Nanobody design against a Campylobacterota periplasmic protein

The target is a periplasmic protein from Campylobacterota, or possibly one domain of it. Its sequence is: MKIKYLYILLLAPLLSFAELNIEKVNEALSSIESDKKLSYFSNNKSLMTKLKITKTDSIKKADILLFPKNKSSKKIIIVDSYSELKKDKKSIGAIYVKKGRTQIMFVDERLKKNGLRISNSKYRINECNLNPICFLNLTK

The site combines helical residues, including Y82, K86, N129, P132, F135 and L136, with strand residues such as K98, Q103 and M105 and the loop residues K99 and I125.

The binder is a 113-residue nanobody that starts as: DVQLVESGGGLVQPGGSLRLSCAASESISDILFVAWYRQGPGEQRELVAVIGMDGDAAYADSVKGRFTISRDNAKNMVYLLMSNLRPEDTAVYYCNRGFGSPWGQGTQVTVSS

This is the structural model for those sequences.
Amino acid sequence: MKIKYLYILLLAPLLSFAELNIEKVNEALSSIESDKKLSYFSNNKSLMTKLKITKTDSIKKADILLFPKNKSSKKIIIVDSYSELKKDKKSIGAIYVKKGRTQIMFVDERLKKNGLRISNSKYRINECNLNPICFLNLTK
Amino acid sequence: DVQLVESGGGLVQPGGSLRLSCAASESISDILFVAWYRQGPGEQRELVAVIGMDGDAAYADSVKGRFTISRDNAKNMVYLLMSNLRPEDTAVYYCNRGFGSPWGQGTQVTVSS
Repeated sequence: MKIKYLYILLLAPLLSFAELNIEKVNEALSSIESDKKLSYFSNNKSLMTKLKITKTDSIKKADILLFPKNKSSKKIIIVDSYSELKKDKKSIGAIYVKKGRTQIMFVDERLKKNGLRISNSKYRINECNLNPICFLNLTK
Repeated sequence: DVQLVESGGGLVQPGGSLRLSCAASESISDILFVAWYRQGPGEQRELVAVIGMDGDAAYADSVKGRFTISRDNAKNMVYLLMSNLRPEDTAVYYCNRGFGSPWGQGTQVTVSS
């Protein structure tokens, strides 16, 4: 019984391949350009200490919410899944881990609607990249 | 930037089948979004099929029911299976990520009796 407990603890670090690549996240967030200095809020305080962005402890004062638990706010957000990026138009982008790789993408049209742009094209996608039927109709 | 490389074209008789391949030039965990285009002689390049990150797909009316786009995330590959080919399917076929992404050399498909 106790040996199984210890064995499970040793396996836990191997299952944590889900960690974000902080260097890539900082690169992506720093490439978001705005006329004003952007402030971020997140409930994940451990992550926030690792990021170089301007931070606030107040949802009210934040310009952008990172990985919000409650998505009923009207503020623009960055979500932690592709499916949430497709569903929630307040999301300007997504940052998450898939198969051990950090995935980062920002929707250009949604950035522009909020007076933002992203200078690093490797992180930039379009609305119709999220919807094959949309993309097909653009070419008609 | 990621380059996409087309292959699998060739000469085929009407009614035949052919599978085209689209390979990424660098390793990524998934091909996020890929579209197949074609350009026939004297024609403009037209969209044929598109597959999204979730595997959802859409097709031009001219190929619906005959062509199938699919992805193999483990191999970082996208495929276009073309069935019941017709002479009007003769074209250079390209895969592309859209929105100003660079074009490859394409792969020629010729459907001729």

Residues are numbered sequentially along each chain, not by an antibody scheme. Every structure and effect described here comes from computational prediction, not measurement. Each variant is built on and compared with the reference, the best design up to that point, beginning with the starting sequence.

As a result of I28L in CDR1, predicted affinity is neither gained nor lost. Neither isomer keeps in contact with the target. The binder's L32 picks up the target's I125, but with no evident benefit, and the reference stands.

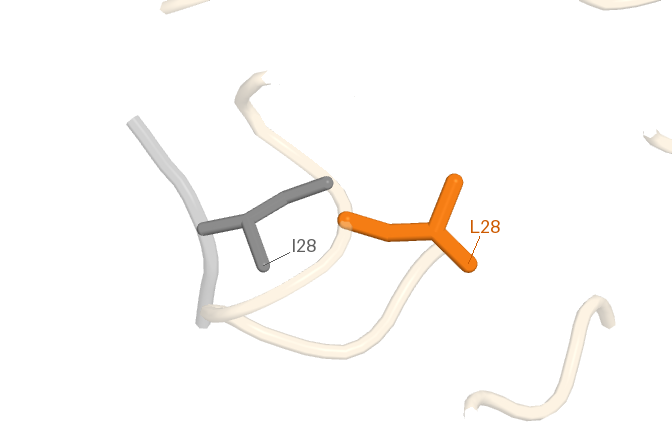
I28L, with the old binder laid onto the new pose and no target residue near enough to draw; close-ups show the old side chain gray, the new one orange and target residues blue. Throughout, dashed lines are the polar contacts of just the one model drawn; the text goes by what most predictions agree on, which may be fewer bonds.

Carrying F99M in CDR3, the binder is predicted to bind worse than the reference. The phenylalanine rests against the target's N126, N129, F135 and L138, whereas the methionine variant cannot be placed reliably. A flexible chain is probably a poor substitute for a broad, rigid ring here, and F99 stays.

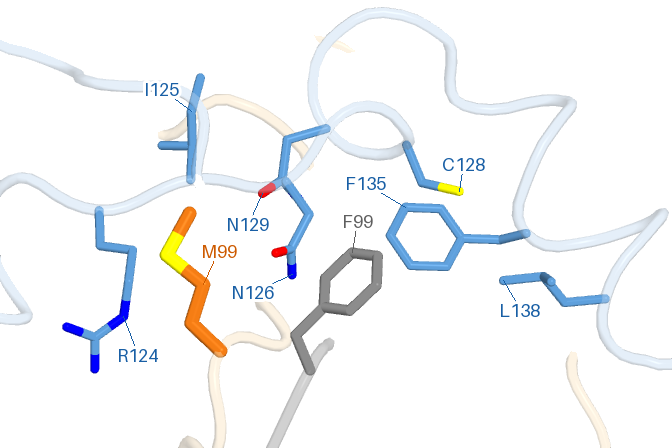
F99M among the target's I125, N126, N129, F135 and L138.

Predicted affinity for the variant with D30E in CDR1 and M53D in CDR2 goes down. The binder's D30 has no lasting contact at this stage, while its M53 lies against the target's Y82. The new pose is uncertain. Putting a charge in place of a nonpolar partner for that ring may be costly, but the replacements cannot be separated, and both are dropped.

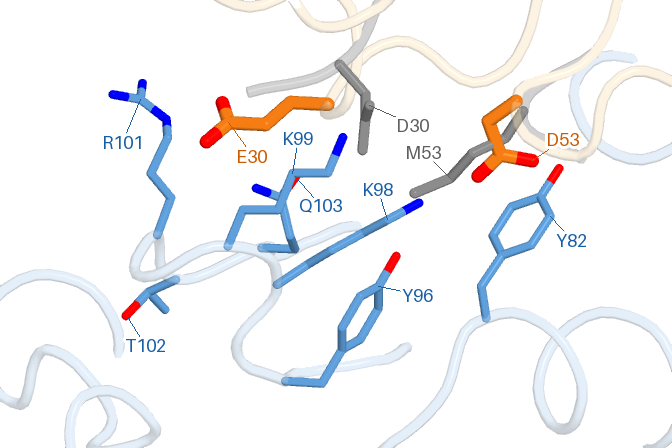
D30E and M53D, laid onto the earlier design's pose, near the target's Y82, K98, R101 and Q103.

With F33L in CDR1, a large amount of predicted affinity is gained. Leucine keeps the ring's contacts with the target's N129 and F135 and adds P132. The binder's L32 also meets the target's Y82 and I125, and its S29 forms a backbone hydrogen bond to the target's K98. The smaller side chain seems to let the whole loop seat better. This variant becomes the reference.

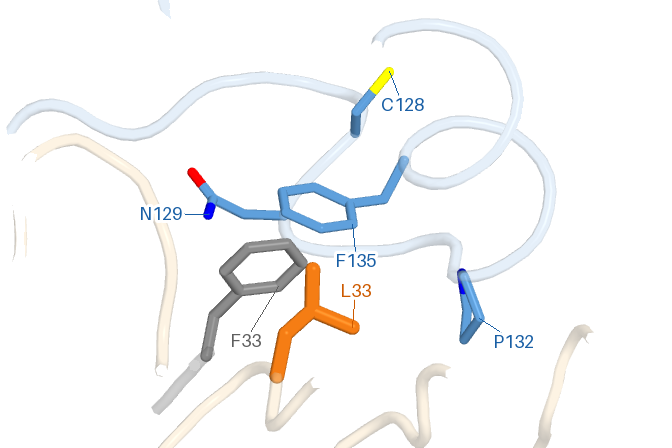
F33L beside the target's C128, N129, P132 and F135.

Carrying D56H in CDR2, the binder is expected to bind less well. Aspartate forms a salt bridge with the target's K86 and leans on P132; histidine only grazes them. Losing the negative charge opposite the lysine is the likely cost, so D56 is retained.

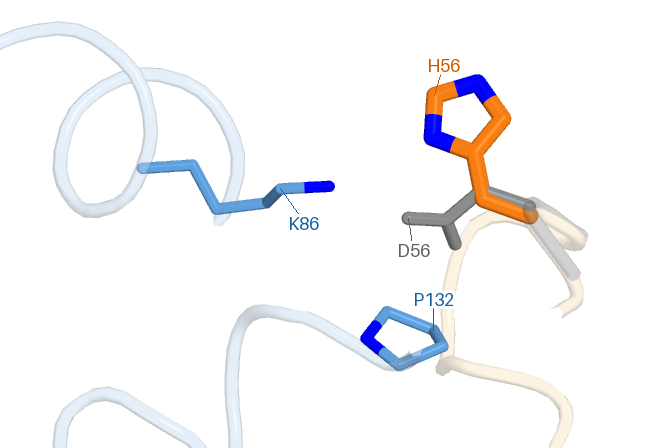
D56H facing the target's K86 and P132.

Predicted affinity for the variant with S27T and A35L, both in CDR1, falls sharply. Position 27 trades a glancing contact with the target's K99 for one with R101. Leucine at 35 engages the target's F135 more fully than alanine, but the binder's V50 loses that ring and its S29 loses the backbone hydrogen bond. The extra bulk may displace the binder, although neither replacement is tested alone. Neither is kept.

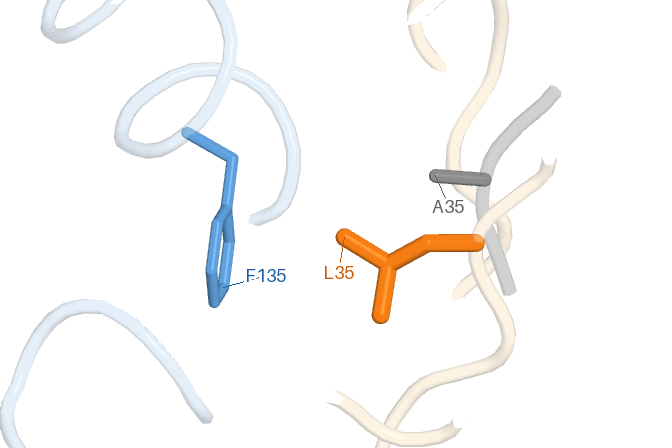
A35L next to the target's F135.

As a result of L32F in CDR1, predicted affinity is lost. Leucine sits among the target's Y82, I125 and N129; phenylalanine keeps Y82 and I125 and exchanges N129 for M105. The contacts look comparable, so the flat ring may simply fit less well. The reference is unchanged.

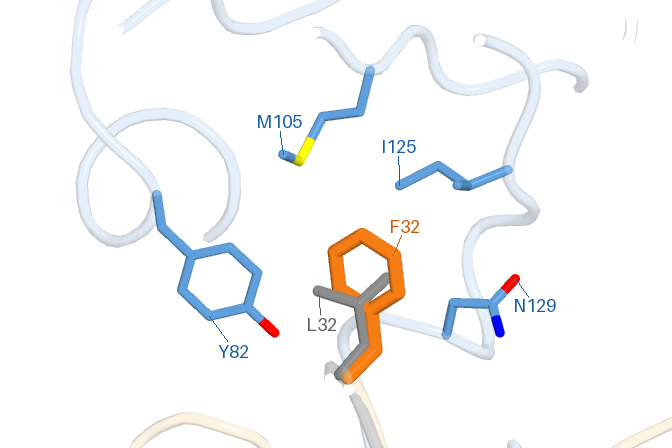
L32F among the target's Y82, M105, I125 and N129.

Carrying L32N, the binder is predicted to bind far worse than the reference. Asparagine touches only the target's N129, giving up Y82 and I125, and the binder's neighboring L33 comes away from the target's N129 and P132. As asparagine is close to leucine in size, its polarity is the likely problem on this nonpolar patch. Leucine stays.

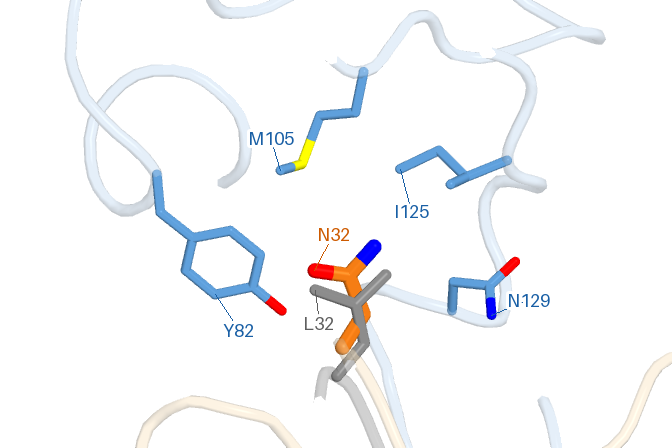
L32N with the target's Y82, M105, I125 and N129.

Predicted affinity for the G98E variant, in CDR3, goes up. Glycine only brushes the target's F135, while glutamate lies against N129, and the binder's F99 lets go of the target's F135. No salt bridge appears, so this exchange does not clearly explain the gain; replacing glycine may also steady the loop. This variant is the new reference.

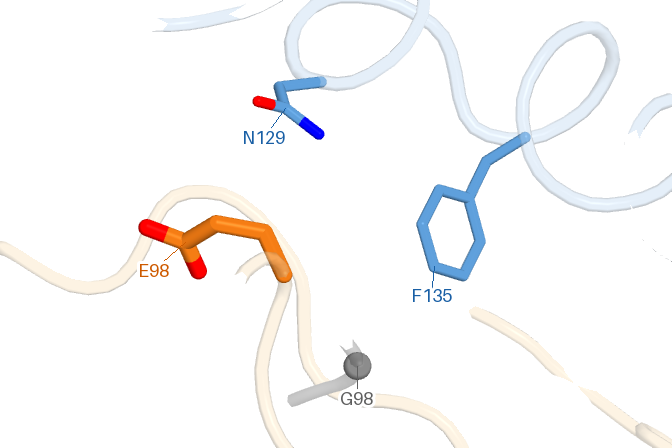
G98E near the target's N129 and F135.

With L33F and M53F together, much predicted affinity is lost. In the reference, the binder's L33 contacts the target's N129, P132 and F135, and its M53 contacts the target's Y82; the variant has no dependable pose. Undoing the earlier favorable replacement at 33 could account for the loss, which leaves phenylalanine at 53 unjudged. Both are discarded.

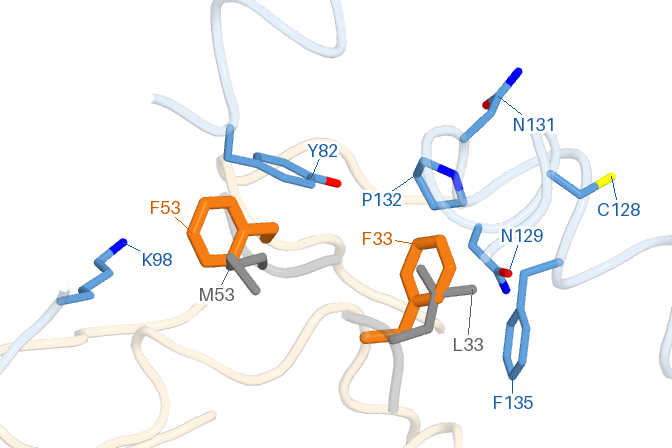
L33F and M53F with the target's Y82, K98, N129, P132 and F135.

Carrying D30N and V34M in CDR1, the binder is predicted to bind better than the reference. By now the binder's D30 has a salt bridge to the target's R101 and a hydrogen bond to Q103. Asparagine gives these up, hydrogen-bonds to the backbone of the target's K98, and rests against K98 and Q103. Its amide can donate a hydrogen bond, which a carboxylate cannot, and that may suit this strand. Position 34 stays clear of the target with either residue but could affect the loop's shape, so the credit belongs to the pair. Both enter the reference.

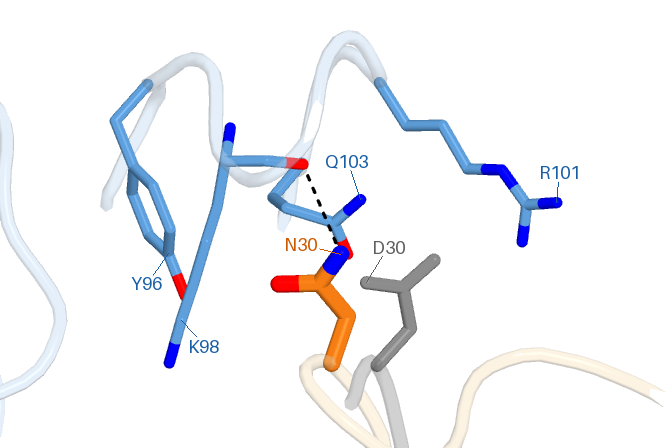
D30N beside the target's Y96, K98, R101 and Q103.

Predicted affinity for the I31V variant, in CDR1, stays about the same. Neither side chain holds a contact with the target, so removing a methyl group seems to matter little. The reference keeps isoleucine.

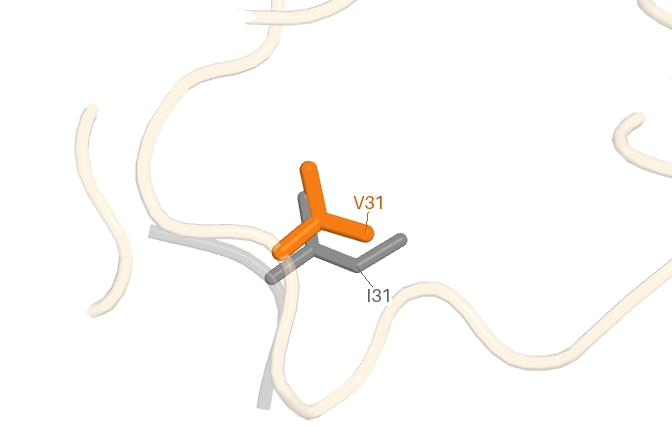
I31V, with no target residue close enough to draw.

As a result of E26Q in CDR1, affinity is expected to be essentially unchanged. Neither glutamate nor glutamine engages the target consistently, which suggests this charge contributes little. The replacement is not carried forward.

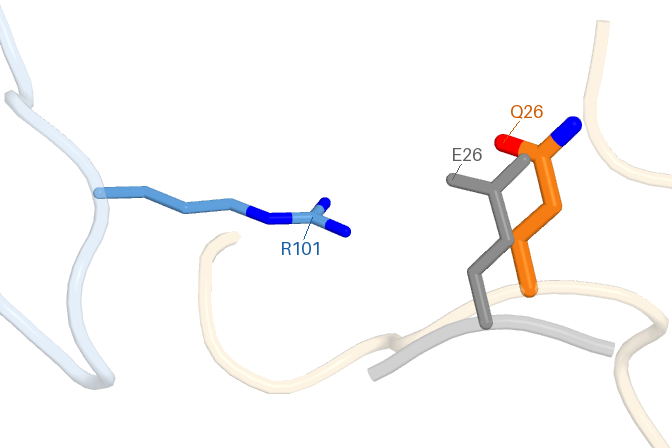
E26Q in the vicinity of the target's R101.

Carrying A57V in CDR2, the binder is predicted to bind much like the reference. Alanine skims the target's P132, and valine skims I133 as well. Contacts this light apparently add little, and alanine remains.

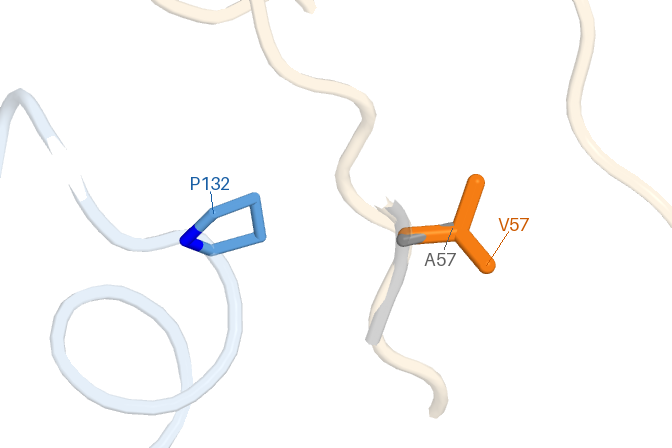
A57V beside the target's P132.

Predicted affinity for the L32W variant drops steeply. Tryptophan meets the same target residues that leucine now does: Y82, M105 and I125. Elsewhere the binder's E98 gains the target's F135, but its N30 no longer rests against the target's K98 and its F99 loses the target's I125. The large indole may push nearby residues out of place, consistent with the milder penalty for phenylalanine. L32 is kept.

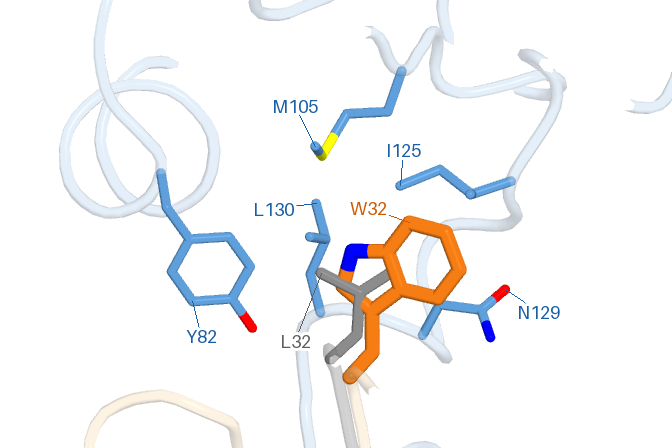
L32W among the target's Y82, M105, I125, N129 and L130.

With S29K in CDR1 and D54V in CDR2, predicted affinity is lost. Lysine preserves serine's backbone hydrogen bond to the target's K98 and its contact with K99. Valine still touches the target's Y82 but cannot make aspartate's salt bridge with K86. That loss is a plausible cause, though adding a positive charge beside the target's lysines could also hurt. Neither replacement is adopted.

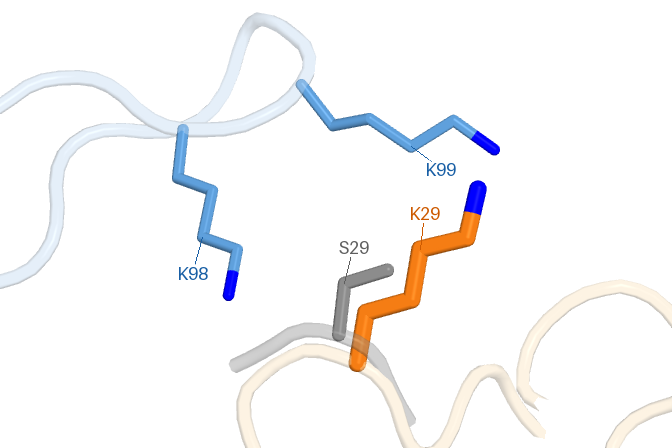
S29K beside the target's K98 and K99.

Carrying S27T in CDR1 and E98Y in CDR3, the binder is predicted to bind worse than the reference. Threonine just reaches the target's R101, where serine has no stable contact. Tyrosine presses against the target's N129 and F135, which glutamate now only brushes, but the binder's F99 loses the target's I125 and N129. The new ring may crowd out its neighbor, though the threonine's share is unknown. The reference stands.

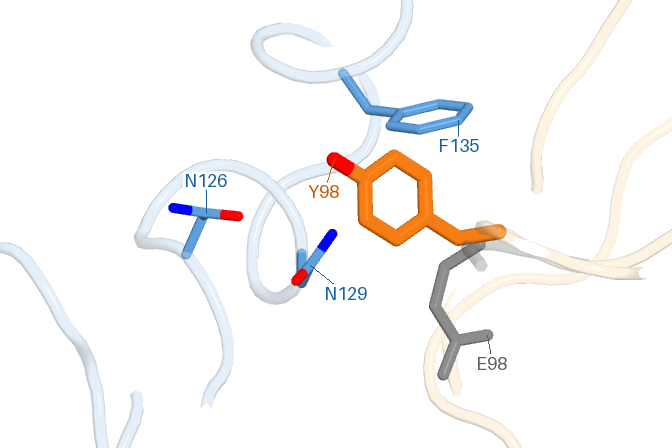
E98Y near the target's N126, N129 and F135.

The best design overall carries D30N, F33L, V34M and G98E. It has a confidently modelled interface and is predicted to bind far better than the start. Its sequence is: DVQLVESGGGLVQPGGSLRLSCAASESISNILLMAWYRQGPGEQRELVAVIGMDGDAAYADSVKGRFTISRDNAKNMVYLLMSNLRPEDTAVYYCNREFGSPWGQGTQVTVSS

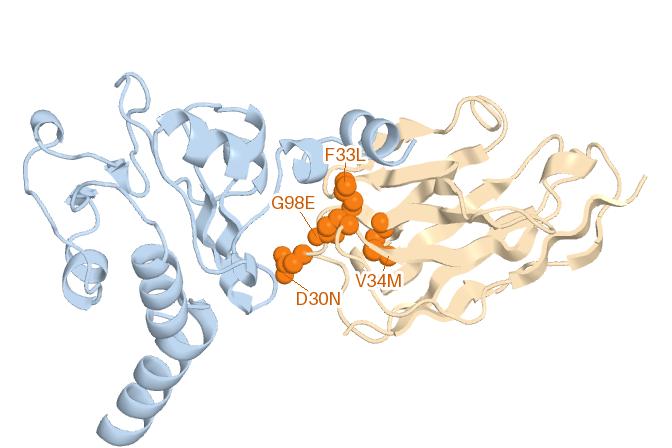
The final complex, with the target pale blue, the binder pale orange and side chains that differ from the start as orange spheres.

The predictions favor medium-sized aliphatic side chains at the center of this interface: leucine at binder position 32, against the target's Y82, M105 and I125, and leucine at 33, against the target's N129, P132 and F135. They also favor phenylalanine over methionine at binder position 99 and glutamate over glycine at 98. The binder's L47, V50 and A58 cover the nonpolar helical surface from the target's P132 to T139, though none is varied here.

Around that center, the favored design faces the target's K86 with aspartates at binder positions 54 and 56, the evidence being cleaner for 56, and keeps its M53 against the target's Y82. Its S29 and N30 hydrogen-bond to the target's K98, with N30 supported only in combination with M34.

The predictions disfavor aromatic rings at binder positions 32 and 33, a polar amide at 32, and removing the acids opposite the target's K86. Added bulk at binder positions 35 and 98 is suspect, since in the paired variants its new contacts come with losses nearby. Conservative replacements at binder positions 26, 28, 31 and 57 make little predicted difference.